Substitutions in a minibinder against a bacterial DUF3795 domain-containing protein

The target surface covered by the binder was a patch of helices and loops in a bacterial DUF3795 domain-containing protein, mixing hydrophobic side chains with acidic and basic ones. All structures and outcomes described here were computed, and none was measured in the lab.

Target sequence: MFKENMIAPCGLNCGICHETLRKENPCTGCLGPNETKSDYCANHCKISVCDIRQTLPDRFCDQCPQFPCSEMTDKEIWYANTYPMVESLMGNLALIRKEGMEKFLQLEAERWGCPCGGTICVHTGICSGCGKEYTIRKHKE

Starting binder, 88 residues: SNEPVTEIDLKLAREIEELFEKILEAKEQSEIDELVKRLVERAEELVDRNKGFRRFALEILFYLFNYVSSKRDKARLLAGIFVVEVYL

Computed backbone of the complex, before any changes:
Amino acid sequence: MFKENMIAPCGLNCGICHETLRKENPCTGCLGPNETKSDYCANHCKISVCDIRQTLPDRFCDQCPQFPCSEMTDKEIWYANTYPMVESLMGNLALIRKEGMEKFLQLEAERWGCPCGGTICVHTGICSGCGKEYTIRKHKE
Amino acid sequence: SNEPVTEIDLKLAREIEELFEKILEAKEQSEIDELVKRLVERAEELVDRNKGFRRFALEILFYLFNYVSSKRDKARLLAGIFVVEVYL
Repeated sequence: MFKENMIAPCGLNCGICHETLRKENPCTGCLGPNETKSDYCANHCKISVCDIRQTLPDRFCDQCPQFPCSEMTDKEIWYANTYPMVESLMGNLALIRKEGMEKFLQLEAERWGCPCGGTICVHTGICSGCGKEYTIRKHKE
Repeated sequence: SNEPVTEIDLKLAREIEELFEKILEAKEQSEIDELVKRLVERAEELVDRNKGFRRFALEILFYLFNYVSSKRDKARLLAGIFVVEVYL
């Protein structure tokens, strides 16, 4: 089950990130303390340190007048090209606006939940509970 | 499921086609950016209303993804493809 505070300003669901799913010293999400974050998330992600973000109505990047900025577009393209699971950060933000946060979190649980009770990792396609390997999934399938 | 096509659906489809043609004719990047944004929004609206238009929308979105040169436009089109194919 994913919580609202696990959804990063960029639209990433941190609940499906390898860093939050690892057993030892897991990351607590992009909005949490830096000590357990990857080096990139703690020190190099420009969205996490963006000054404009603090002025946004609900902290999400799609409320920025400059959206999508170059950092947003780079992340969107990176996820499209790098990982085996289909994922879109800008698409997640659009879904949140269309459906609301509560419904979005329900859809995420359906999409990324494994029958064993574990969570499918977006970066590897592997369930954190049972190790089953997954491919592309739609929200309603 | 097969949903009957409504006049609203047809109007959205025509608007998408008009935006598509304008993108192909546009000379200024700022104009292309705005047209892509509007086209993606209309494509999502149409498919949300009538799933029978999913292939129509995806063909246009994929064509434009390969046509546009800016990262900004490519990212909007990727997000649109995601919403249409994965969510809707």

The binder initially made most of its contacts through helix 4, which ran from the target's F67 and P68, past I77 and M90, to L95 and E99. Helix 2 reached the target's K98. Each step altered the running best, at first the starting binder, and was compared with it. All substitutions were in the binder.

Step 1 made F62Y and Y63E in helix 3, where neither aromatic residue had steady contact with the target. The modelled interface improved, and the variant became the running best. The new residues also stayed clear of the target, so the contacts did not explain the gain.

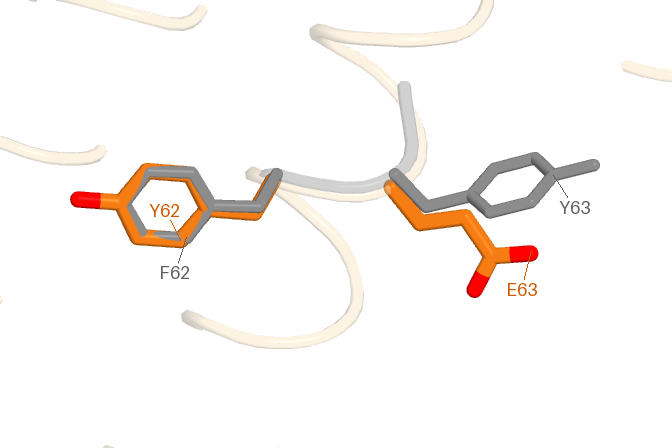
F62Y and Y63E, with no target residue close enough to draw; close-ups show old side chains in gray, new ones in orange and target residues in blue. Each close-up shows one of several predicted models, with close polar atoms joined by dashes; the text goes by what most predictions agree on, which may be fewer bonds.

Step 2 combined K51Q, at a loop position without steady contacts, with F82L in helix 4. F82 had rested against the target's V86, E87, S88, G91 and R111. The variant ranked lower and was dropped. Q51 made no steady contact, and leucine no longer reached the target's E87 or R111. It probably covered this patch less well than a broad aromatic ring.

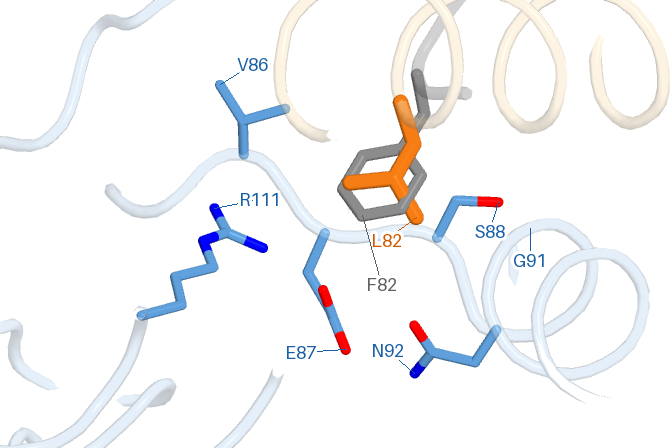
F82L beside target residues V86, E87, S88, G91, N92 and R111.

Step 3 introduced D48E and R54I. D48 had formed a salt bridge with the target's K98 while lying near its like-charged E99; R54, in helix 3, had no steady partner. The pair was predicted to stabilize the complex and was carried forward. E48 kept the bridge without the close approach to E99, while I54 remained out of contact. The binder's E44 also paired with the target's K98, and its V83 met the target's L95. The longer glutamate may have placed its charge better, though neither substitution was tested alone.

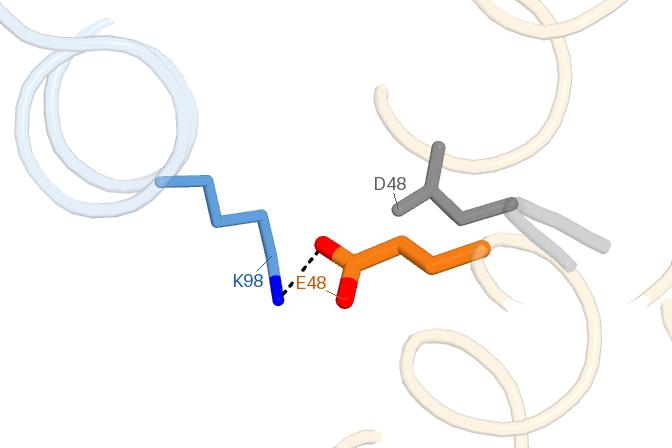
D48E beside the target's K98.

Step 4 made A75K, Y87F and L88R. A75 had nestled against the target's T73, E76 and M90, Y87 had hydrogen-bonded to its E99, and the loop residue L88 had no steady contact. The combination was predicted to be severely damaging and was discarded. No reliable binding arrangement emerged. Crowding by lysine and loss of the tyrosine hydroxyl were both plausible causes.

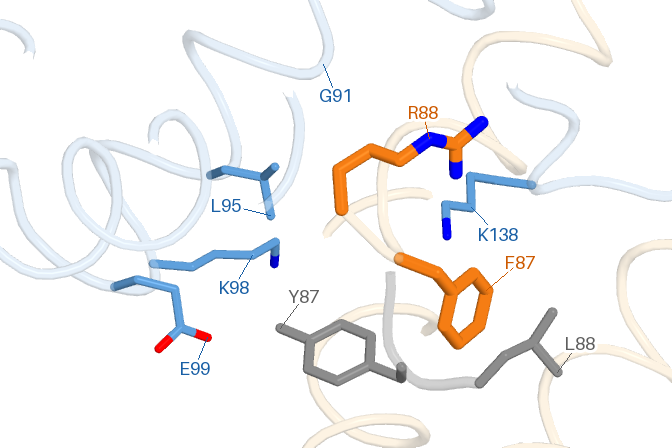
L88R and Y87F, overlaid on the earlier pose, near target residues L95, K98, E99 and K138.

Step 5 tried L78R and I81H in helix 4. L78 had lain against the target's E76, I77 and A80, and I81 against its H139. The modelled interface deteriorated sharply, leaving the running best in place. The binder could not be positioned with confidence, perhaps because polar groups had replaced two hydrophobic contacts.

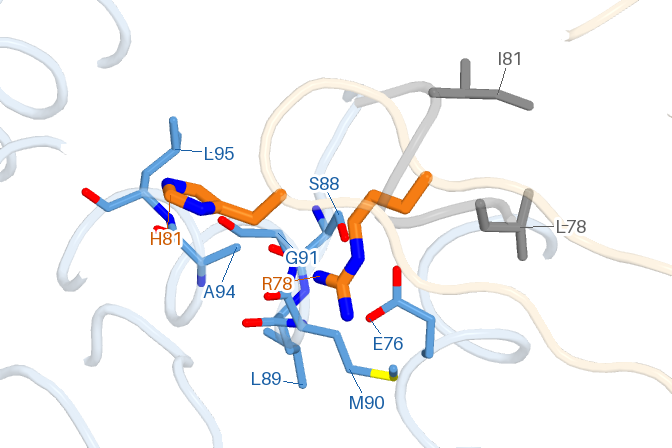
L78R and I81H, overlaid on the earlier pose, with target residues including E76, S88, M90 and L95.

Step 6 paired E48R, at a salt bridge to the target's K98, with L78M, at the contact with its E76, I77 and A80. These were predicted to be tolerated, with no clear gain, and were not kept. R48 still touched the target's K98 but bridged to E99 instead, and M78 retained the target's I77 and A80. Having both charges nearby probably allowed arginine to switch partners, while methionine offered a flexible hydrophobic stand-in for leucine.

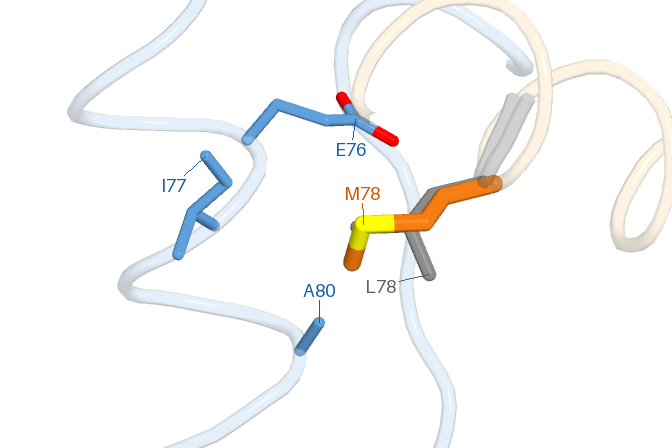
L78M beside target residues E76, I77 and A80.

Step 7 made F20K in helix 1, F65L in helix 3 and L88N at the binder's end. None of the old residues had steady target contacts. This variant ranked higher and became the running best. The replacements had no such contacts either, so any effect was presumably indirect, perhaps through the binder's own fold.

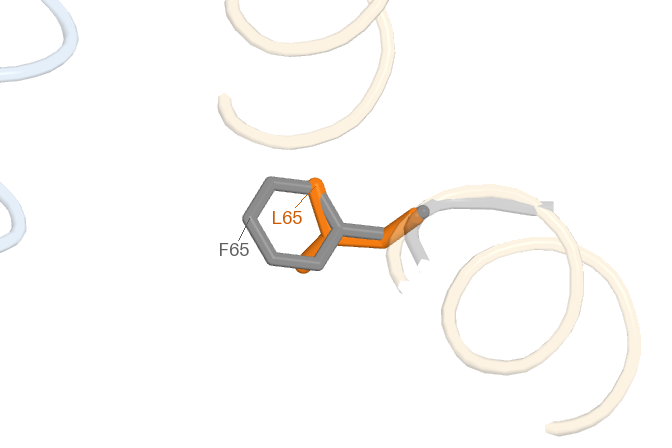
F65L, with no target residue close enough to draw.

Step 8 combined A75M and F82L, replacing the alanine by the target's T73, E76 and M90 and the ring on its V86–S88 loop, G91 and R111. They were predicted to destabilize the complex greatly and were rejected. The binder adopted a different pose, with M75 on the target's F67 and A94, and L82 on its G91 and L95. Methionine may have been too large for the space alanine occupied.

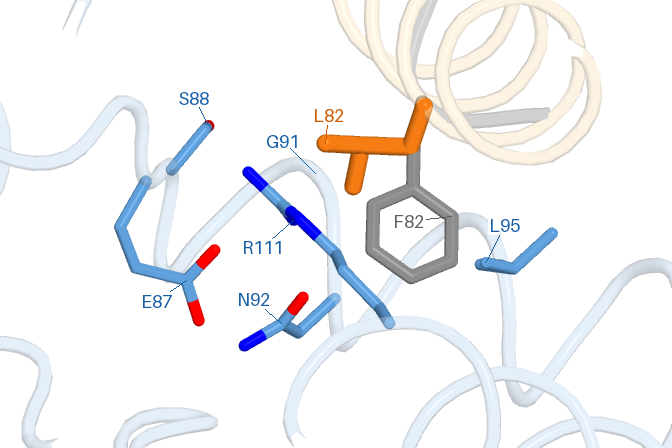
F82L, with the old binder overlaid on the new pose, near target residues S88, G91, L95 and R111.

Step 9 tested R76W and F82T. R76 had touched the target's P68, and F82 the patch around its S88. The design ranked lower and was set aside. Tryptophan spread across the target's F67, P68 and M90, but threonine held only S88, and the binder's K71 and L78 both lost the target's I77. The added aromatic contact apparently could not offset those losses.

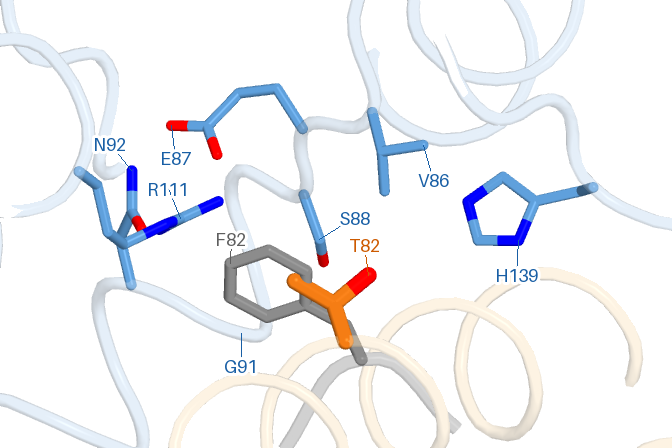
F82T with target residues including V86, S88, G91 and R111.

Step 10 made R76E, F82L and E85D. R76 had met the target's P68, F82 had covered the patch around its S88, and E85 had no steady partner. A large deterioration in the modelled interface ruled the variant out. The binder's E76 only grazed the target's M90, L82 lay on its S88, G91 and N92, and D85 hydrogen-bonded to its H139. The binder's L78 also lost the target's I77. The new hydrogen bond seemingly could not make up for the disturbed packing.

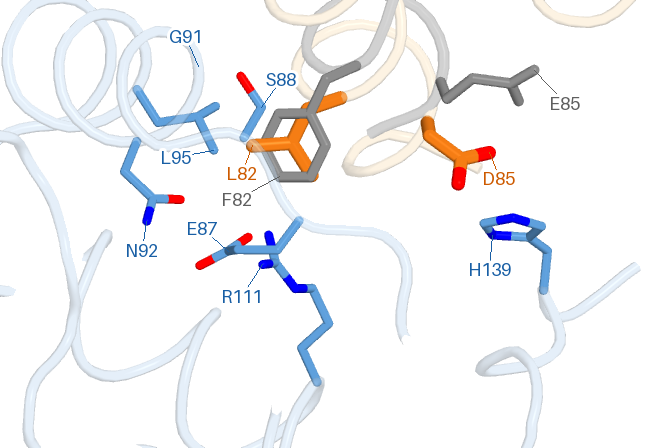
F82L and E85D with target residues including S88, G91, N92 and H139.

Step 11 introduced L78I and F82I, where leucine had touched the target's I77 and A80 and phenylalanine the patch around its S88. The variant ranked far lower and was not retained. I78 kept only the target's A80 and I82 only its S88, while the binder's E48 lost its bridge to K98. Isoleucine branches near the backbone, so its shape probably suited these sites poorly despite being hydrophobic.

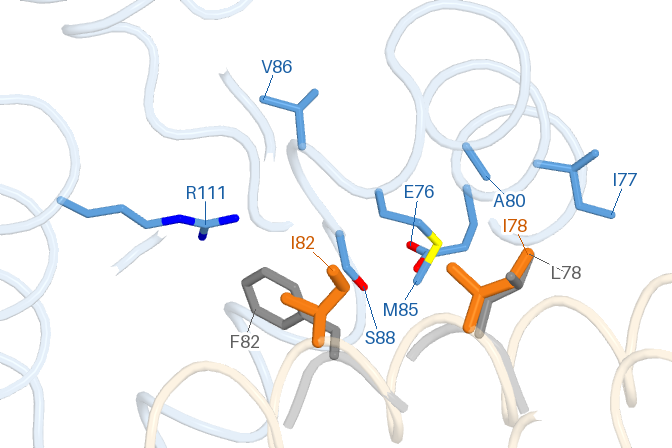
F82I and L78I with target residues including I77, A80, V86, S88 and R111.

Step 12 made K74H, R76K and A79V in helix 4. K74 had brushed the target's I77, R76 had rested on its P68, and A79 on its M90. The set was predicted to be strongly destabilizing and was dropped. H74 lay against the target's I77, K76 had no steady contact, and V79 touched the target's M90 and G91. The pose shifted, separating the binder's E44 from the target's K98. Valine's extra bulk may have displaced the helix.

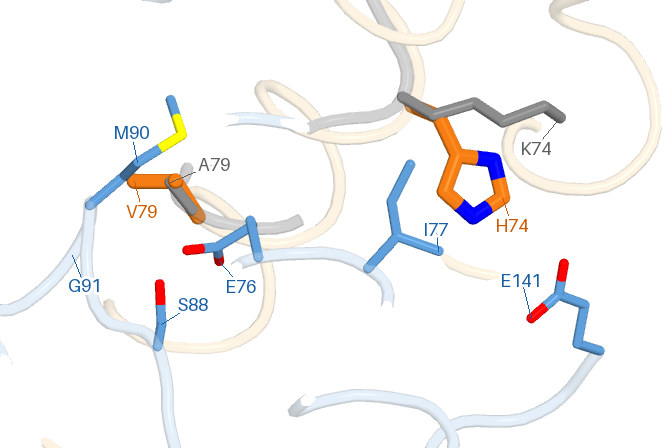
A79V and K74H with target residues including I77, M90 and G91.

Step 13 combined E34R in helix 2 with I81R and Y87L. Of the old residues, only Y87 had a steady contact in the running best, its hydrogen bond to the target's E99. The modelled interface deteriorated, and the running best stood. None of the replacements made steady contact, and the binder's V83 lost the target's L95 and K98. Removing the tyrosine may have loosened this end of the helix.

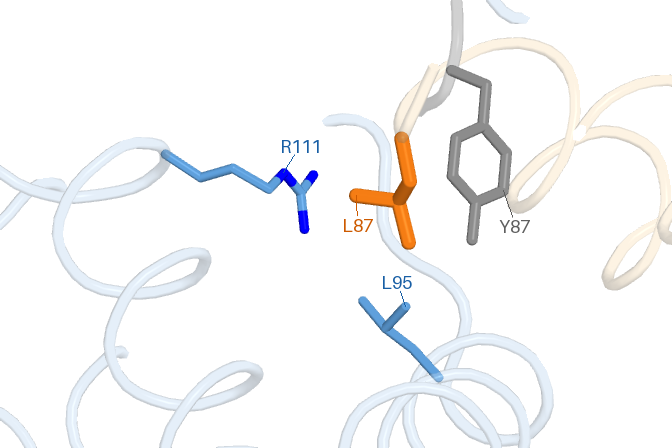
Y87L, with the old binder overlaid on the new pose, near target residues L95 and R111.

Step 14 tried K71H and A75H. K71 had formed a salt bridge with the target's D74 and leaned on its I77, while A75 sat against its T73, E76 and M90. The variant ranked much lower and was discarded. Its placement on the target was uncertain. Histidine, shorter than lysine and mostly uncharged, probably could not preserve the bridge, and its ring may have crowded position 75.

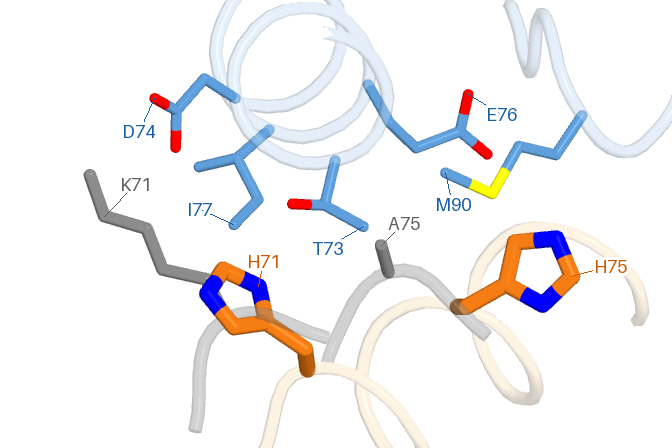
K71H and A75H beside target residues T73, D74, E76, I77 and M90.

Step 15 made E44K and R72A. E44 had paired with the target's K98, and R72 had hydrogen-bonded to the backbone of its F67 and P68. The substitutions were predicted to be highly damaging and were not adopted. K44 only skimmed the target's A94, and A72 its T73. Polar anchors at both ends of the interface were gone, and either loss could have been responsible.

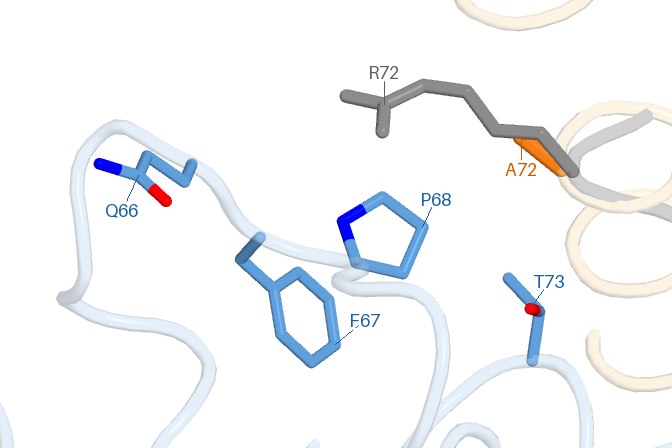
R72A near target residues Q66, F67, P68 and T73.

Step 16 combined R72Q, A75I and E85I. R72 had held the backbone of the target's F67 and P68, A75 had fitted against its T73, E76 and M90, and E85 had no steady contact. The modelled interface deteriorated markedly, so the variant was rejected. No dependable pose was found. Glutamine may have lacked arginine's reach, and isoleucine may have overfilled the alanine site.

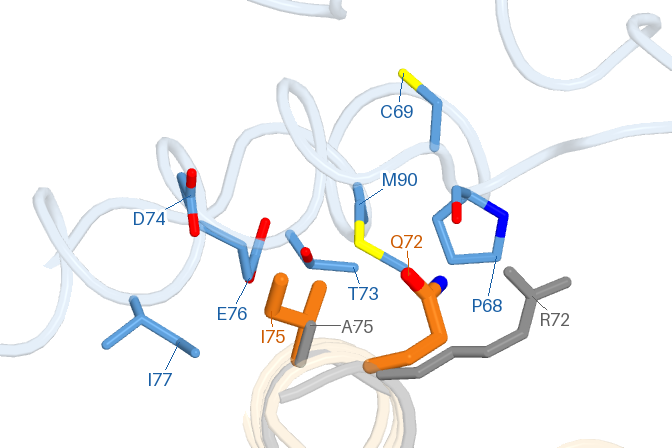
A75I and R72Q, overlaid on the earlier pose, with target residues including P68, T73, E76 and M90.

The best design overall came from step 7 and carried F20K, D48E, R54I, F62Y, Y63E, F65L and L88N. It ranked far higher than the starting binder, and its interface was predicted with confidence.

Final binder: SNEPVTEIDLKLAREIEELKEKILEAKEQSEIDELVKRLVERAEELVERNKGFIRFALEILYELLNYVSSKRDKARLLAGIFVVEVYN

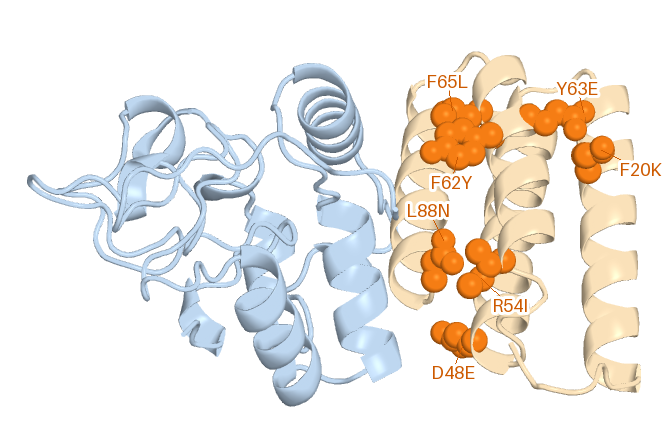
The final complex, with the target in pale blue, the binder in pale orange and side chains that differ from the start as orange spheres.

The predictions favored preserving the contact face of the binder's helix 4, although every step changed several residues, so preferences at single positions remained inferences. That face had an aromatic ring at 82 over the target's V86–S88 loop, G91 and R111, and small alanines at 75 and 79 against its M90. Leucine or methionine at 78 suited the target's I77 and A80, and valines at 83 and 86 met its L95. Around this core, the favored design had lysine at 71 for the target's D74, arginines at 72 and 76 for its F67–P68 loop, tyrosine at 87 for its E99, and glutamates at 44 and 48 for its K98, though arginine at 48 appeared tolerated. The predictions argued against enlarging either alanine, shrinking F82, putting arginine or isoleucine at 78, or removing the polar anchors at 44, 71, 72 and 87. The predicted gains came from steps that left this face intact and mostly changed residues outside the interface.